Side-chain choices for a nanobody against a DUF1617 family protein

This site on a DUF1617 family protein from Bacillota poses a mixed chemical problem. Its helices and loops expose greasy side chains right beside glutamates and small polar groups, so a binder has to cover the former without stranding the latter away from water. The binder here is a 116-residue nanobody.

Target sequence: MKLTNQTLLNSISKLRVLSQKQLPVKVSYAIAKNISKIEKELTIYEIERQKLIDKYAEKDNEGKVVADNNGQIKFKDKEGWEKDIKELLDIENEIDIHKFKIEELEGYNMTPAELMSIEYMIEE

Starting nanobody: QLQLVESGGGLVQAGGSMRLSCAASGSIANYMVGWHRQAPGKQRELVAAILKSISAYDDSVKGRFTISRDNTKNTVYLQMNSLKVEDTAVYYCARLEIDPYLGSYWGQGTQVTVSS

Folding the sequences together gives this model.
């Protein structure tokens, strides 16, 4: 399955919350396996993101990254940063997503946001 | 492009019932479809979603609202029972995606007004 870095970032915190709930065994197992796979990909993303920060971030006299009043990194070339970080976020990763059958959710109460966060793991 | 159109809203007394419809321009059998609502001055919130045979509800509507679909009519329904004044909002149906930047469409919605 092809998933962008943006998709992985959007899903990982929701999946961690879900993994703490009492879920059917096959669902819980799939979530745990997929968290591990996603975290592995996001390690690579974070390494590459740090390179972009080093390239574009404004630095003080001690070489430390400068932040604005909201604690956000100040960029000496904001347009260059926005172009390159968008390109990094749009990169697709081929991930062998561990899936479970839709029947494993029968009788379970989920919020719509929870169902949306695991949709790509569900098979018919 | 798949289009979704809401209808069935109106004025209803508290404790009453109403059914909203969401007509699709094509097949929705394999899509997750959700109902959102937005009250004046509040953020849009997802209250119900359906994926094939699985339905999900926000706690504020669980037990009172039922989402369903008829794939032969390409239509999703929201049956709303035991309506409260707090349910007053514009209701929107949309195809749901895991990545919010992939093809989301918001129609005009349908107004539901619950009077006390």
């Amino acid at each position: 399955m092809k998933l962008t870095n943006q998709t992985l970032l959007n899903s990982i915190s929701k999946l961690r919350v879900l993994s703490q709930k009492q879920l059917p065994v096959k669902v819980s197992y799939a979530i745990a396996k997929n968290i591990s796979k996603i975290e592995k990909e996001l390690t690579i993303y974070e390494i590459e993101r740090q390179k972009l920060i080093d390239k574009y971030a404004e630095k003080d006299n001690e070489g430390k990254v400068v932040a604005d009043n909201n604690g956000q990194i100040k960029f000496k070339d904001k347009e260059g940063w926005e172009k390159d970080i968008k390109e990094l976020l749009d990169i697709e990763n081929e991930i062998d997503i561990h899936k479970f059958k839709i029947e494993e959710l029968e009788g379970y109460n989920m919020t719509p946001a929870e169902l949306m966060s695991i949709e790509y793991m569900i098979e018919e | 492009q798949l289009q979704l159109v809401e209808s069935g809203g109106g004025l209803v007394q508290a404790g009453g019932s109403m059914r909203l419809s969401c007509a699709a321009s094509g097949s929705i059998a394999n899509y997750m479809v959700g109902w959102h609502r937005q009250a004046p001055g509040k953020q849009r919130e997802l209250v119900a979603a359906i994926l094939k045979s699985i339905s999900a509800y926000d706690d504020s509507v669980k037990g009172r609202f039922t989402i369903s679909r008829d794939n032969t009519k390409n239509t999703v329904y929201l049956q709303m029972n035991s309506l409260k004044v707090e349910d007053t909002a514009v209701y929107y149906c949309a195809r749901l995606e895991i990545d919010p930047y992939l093809g989301s469409y918001w129609g005009q919605g349908t107004q539901v007004t619950v009077s006390s």

All structures and binding effects below are computed predictions, not laboratory measurements. Numbering runs sequentially along each chain, without an antibody scheme. Substitutions always belong to the binder, and each round is compared with the incumbent, the best design so far.

Round 1 tries K52H+A56W in CDR2. K52 lies against target I102 and forms a salt bridge with E124, while A56 nestles among target M110, T111, P112 and L115. All told, the variant is predicted to bind more weakly and is dropped. No reliable pose emerges. Tryptophan may overcrowd alanine's niche, and histidine may forfeit the charge pairing, but the two effects cannot be separated.

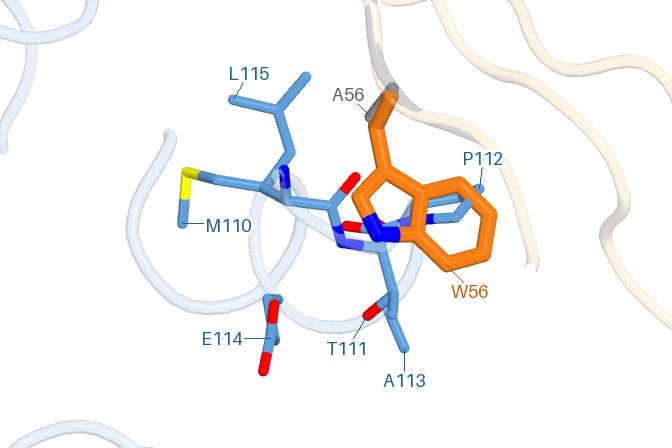
A56W laid onto the earlier pose, with the old side chain gray, the new one orange and target residues M110 through L115 blue. The close-ups each come from a single predicted structure, whose polar contacts are dashed; the discussion ignores those that don't recur across predictions.

Round 2 tries D99F in CDR3, where the aspartate hydrogen-bonds to target T7. The computed verdict is inconsequential, so D99 stays. Phenylalanine rests against target L3, perhaps trading a polar contact for a greasy one of similar worth.

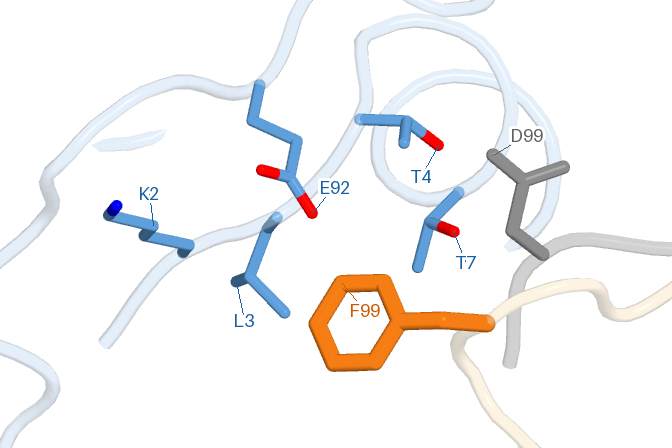
D99F near target L3, T4 and T7, with the old binder laid onto the new pose.

Round 3 tries L51I+K52R in CDR2. L51 touches target I122, and K52 meets target I102 and E124. Scoring suggests poorer predicted binding, and the starting design remains the incumbent. The variant cannot be placed with confidence, so no contacts explain the loss.

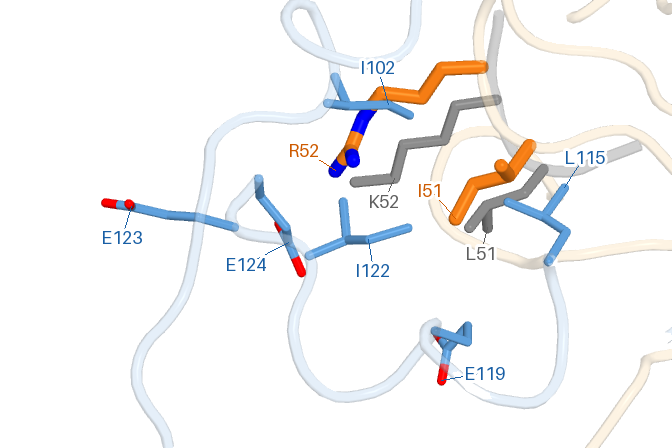
L51I+K52R near target I102, I122 and E124.

Round 4 tries Y101R, replacing a CDR3 tyrosine with no consistent target contact. All told, the variant is predicted to bind far more strongly and becomes the incumbent. R101 lies against target T4 and forms a salt bridge with E92, while binder P100 gains contact with target Q6. The long, positive side chain probably helps by reaching a carboxylate that tyrosine leaves unused.

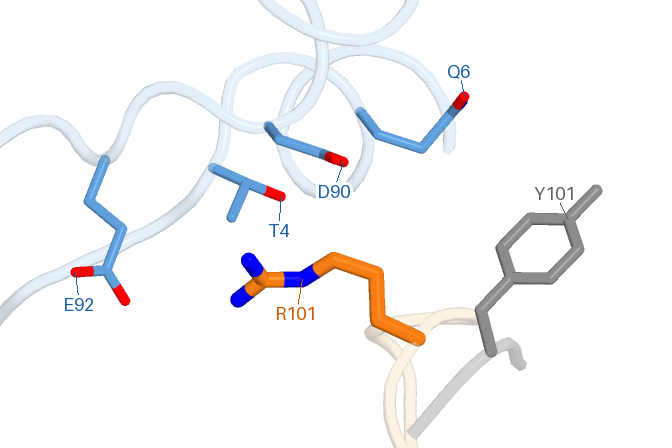
Y101R near target T4, Q6, D90 and E92.

Round 5 tries A49L+Y57L in CDR2. A49 touches target P112, and Y57 shares a backbone-to-backbone hydrogen bond with target M110. The modelled verdict is neutral, and neither is kept. L49 reaches target L115 and M116 as well as P112, but L57 only grazes the surface. Binder M32 also loses target L115, and binder I98 loses target T7, so gains and losses may cancel.

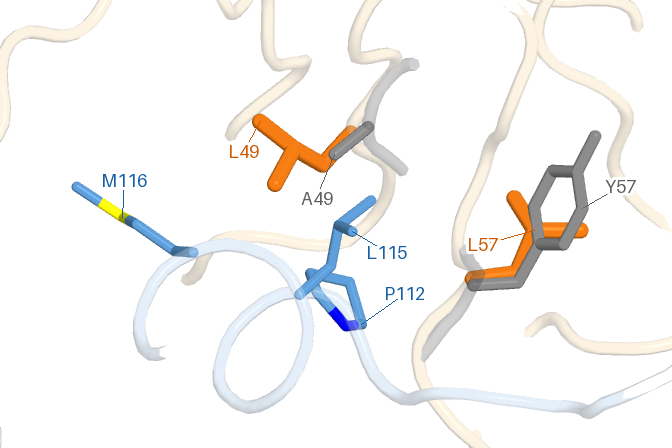
A49L+Y57L near target P112, L115 and M116.

Round 6 tries D99G, at a CDR3 residue that now only brushes target T4 and T7. Scoring points to weaker predicted binding, so D99 stays. Glycine still skims target T7, but the salt bridge from binder R101 to target E92 disappears. Since phenylalanine is tolerated here in the starting design, the likely trouble is glycine's flexibility, which could loosen the loop presenting R101.

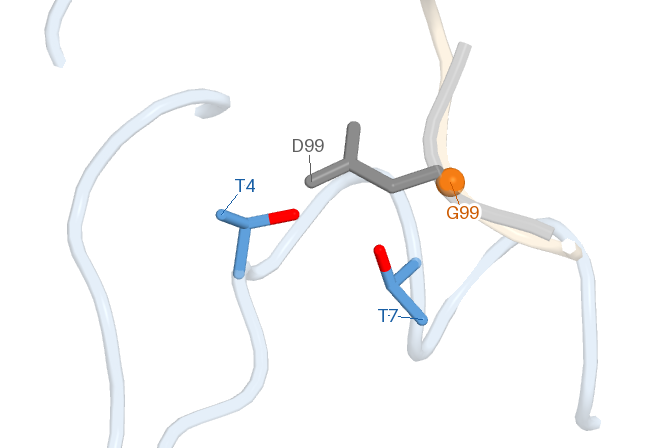
D99G near target T4 and T7.

Round 7 tries Y57L alone, at the residue whose backbone bonds to target M110. Overall, the variant is expected to bind about the same and is set aside. L57 makes only glancing contact with target M110 through P112, while binder I98 gains a backbone hydrogen bond to target N10. The tyrosine ring appears dispensable.

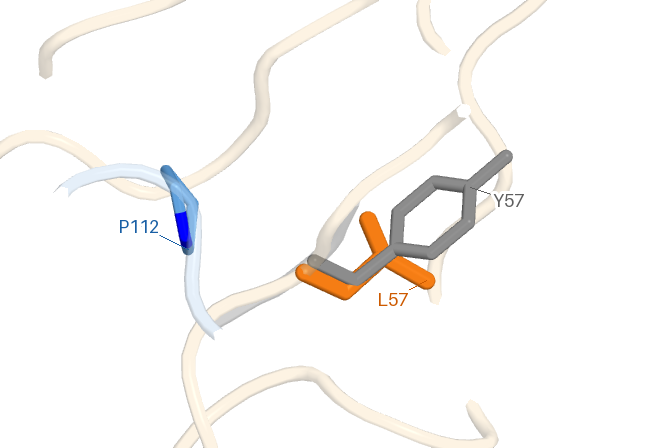
Y57L near target P112.

Round 8 tries L96Y in CDR3, where leucine lightly touches target M116. The computed verdict is strongly detrimental, and L96 is retained. There is no trustworthy pose to inspect, but a plausible reading is that the larger, rigid ring does not fit. A light contact need not mean spare room.

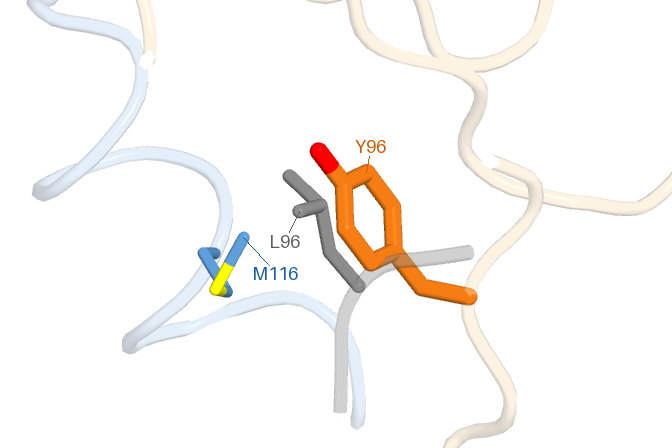
L96Y near target M116.

Round 9 tries K52R+E97T. K52 contacts target I102 and pairs with E124, while E97 in CDR3 grazes target M116. Scoring suggests better predicted binding, and both are carried forward. R52 still touches target I102 and E124, with a hydrogen bond to the E123 backbone in place of the salt bridge. Binder Y57 loses its bond to target M110, and binder P100 its contact with target Q6.

Arginine offers more hydrogen-bond donors, and removing E97 may ease repulsion from an acidic surface, but neither can take sole credit. The result also casts suspicion on L51I in round 3, although the backgrounds differ.

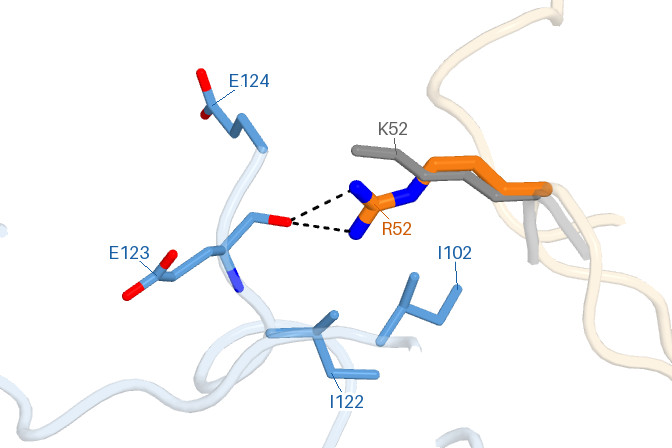
K52R near target I102, E123 and E124.

Round 10 tries Y57M, with the tyrosine now just skirting target M110, T111 and P112. All told, predicted binding is essentially unchanged, and Y57 stays. Methionine skirts the same residues, and binder R101 regains contact with target T4. Side-chain identity again seems to matter little at 57.

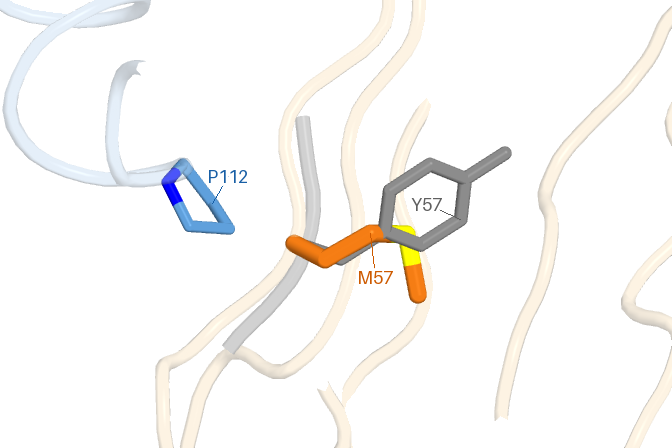
Y57M near target P112.

Round 11 tries A29S+S53G. A29 in CDR1 has no lasting target contact, and S53 in CDR2 brushes target I102. The modelled verdict is inconsequential, so the incumbent stands. Neither new residue engages the target, and binder R52 loses contact with target E124, apparently at little cost.

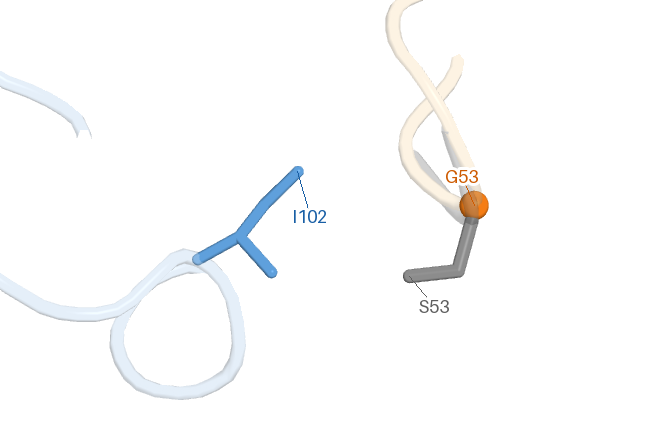
S53G near target I102.

Round 12 tries M32I in CDR1, where methionine sits against target L115, M116 and E119. Scoring indicates stronger predicted binding, making this the incumbent. Isoleucine keeps those partners while contacts shift elsewhere. Binder L51 meets target L115, binder A56 meets target M110, and binder S53 hydrogen-bonds to target E106. Meanwhile, binder R52, I54 and I98 lose target E124, L115 and T7, respectively. The shorter, stiffer side chain may let CDR2 settle more favorably.

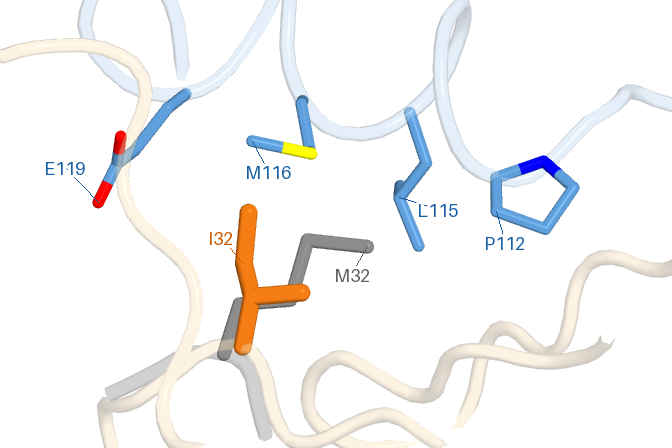
M32I near target L115, M116 and E119.

Round 13 tries I98F+P100E in CDR3. I98 is tucked among target N10, S11, M116, E119 and Y120, with backbone hydrogen bonds to N10 and E119. Binder P100 touches target Q6. On balance, the variant is predicted to bind more weakly and is dropped. F98 keeps target Y120 and the backbone bond to E119 but shifts to L3 and T7, while binder E100 hydrogen-bonds to target N10. Bonds from binder S53 to target E106 and from binder T97 to target E119 vanish. An oversized ring, lost proline rigidity or added negative charge could each be responsible.

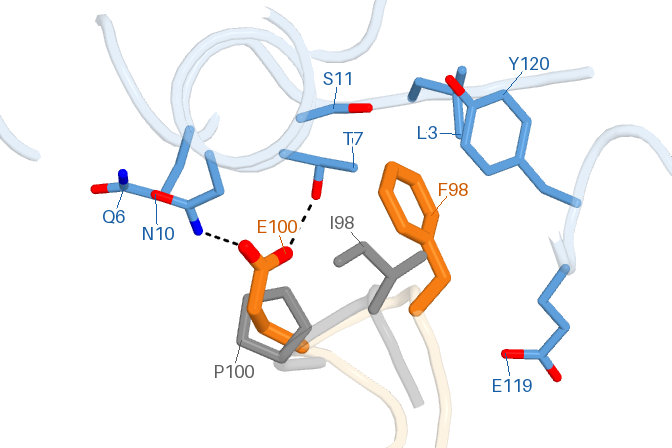
I98F+P100E near target L3, Q6, T7, N10, E119 and Y120.

Round 14 tries I32L+R101W. I32 contacts target L115, M116 and E119, and R101 touches target T4 and pairs with E92. The computed verdict is detrimental, so neither is kept. L32 holds the same partners, but W101 only grazes target T4 and D90. The CDR2 contacts gained in round 12 disappear, though others form, including a hydrogen bond from binder K62 to target N109. The missing salt bridge is a natural suspect, but leucine's shape may contribute.

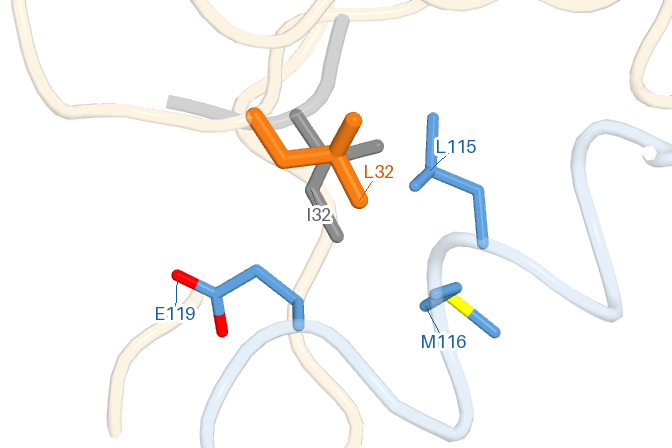
I32L near target L115, M116 and E119.

Round 15 tries D58R+I98T. D58 in CDR2 skims target P112, while I98 spans target N10, S11, M116, E119 and Y120. Scoring suggests far poorer predicted binding, and the incumbent stays. R58 remains peripheral. T98 keeps target M116 and adds a hydrogen bond to E119 but gives up N10, S11 and Y120, and binder S53 loses its bond to target E106. Lost hydrophobic packing at 98 seems the likelier cause, though D58R is not cleared.

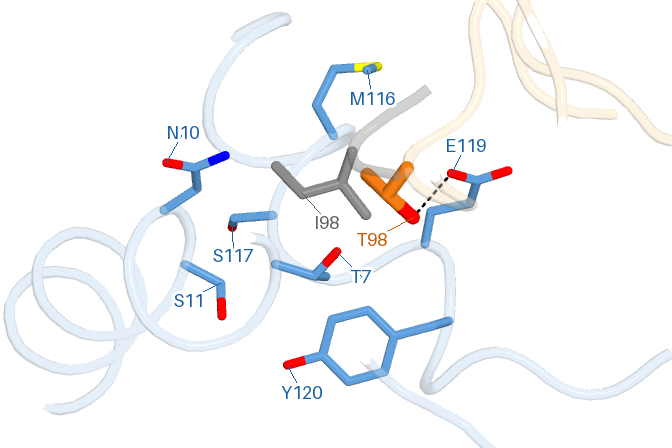
I98T near target N10, S11, M116, E119 and Y120.

Round 16 tries V33M+I54V. V33 in CDR1 has no regular target contact, and I54 in CDR2 rests on target I102, L105 and E106. All told, the variant is predicted to bind more strongly, and both are kept. M33 stays off the interface, V54 retains the same partners, and binder S53 now also packs against target E106. Valine may allow a closer approach, or methionine may adjust the nanobody internally; the contacts do not settle it.

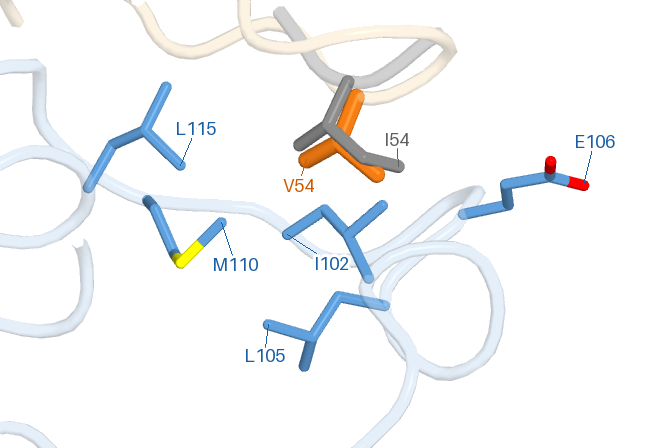
I54V near target I102, L105 and E106.

The best design overall carries M32I+V33M+K52R+I54V+E97T+Y101R. It is predicted to bind far better than the start, with a confidently modelled interface.

Final nanobody: QLQLVESGGGLVQAGGSMRLSCAASGSIANYIMGWHRQAPGKQRELVAAILRSVSAYDDSVKGRFTISRDNTKNTVYLQMNSLKVEDTAVYYCARLTIDPRLGSYWGQGTQVTVSS

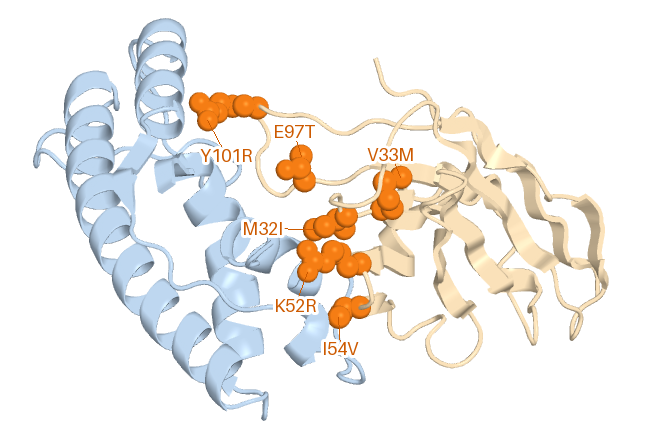
The whole final complex, with the target pale blue, the binder pale orange and side chains that differ from the start as orange spheres.

For this target, the predictions favor compact hydrophobic side chains in the middle of the interface and polar partners for the surrounding glutamates. Binder I32, framework L46, A49, L51, V54, A56 and L96 cover the patch formed by target I102, L105, M110, P112, L115 and M116, while binder I98 fits between target N10 and Y120. The best-isolated gains are arginine at 101, facing target E92, and isoleucine at 32. Binder S53 and T97 offer hydrogen bonds to target E106 and E119, and binder R52 lies on target I102, although K52R+E97T and V33M+I54V are supported only as pairs. Position 57 is forgiving.

The predictions argue against tyrosine at 96 and glycine at 99. With less certainty, because the evidence comes from paired substitutions, they also disfavor bulk at 56, an aromatic or small polar residue at 98, and giving up the positive charge at 101.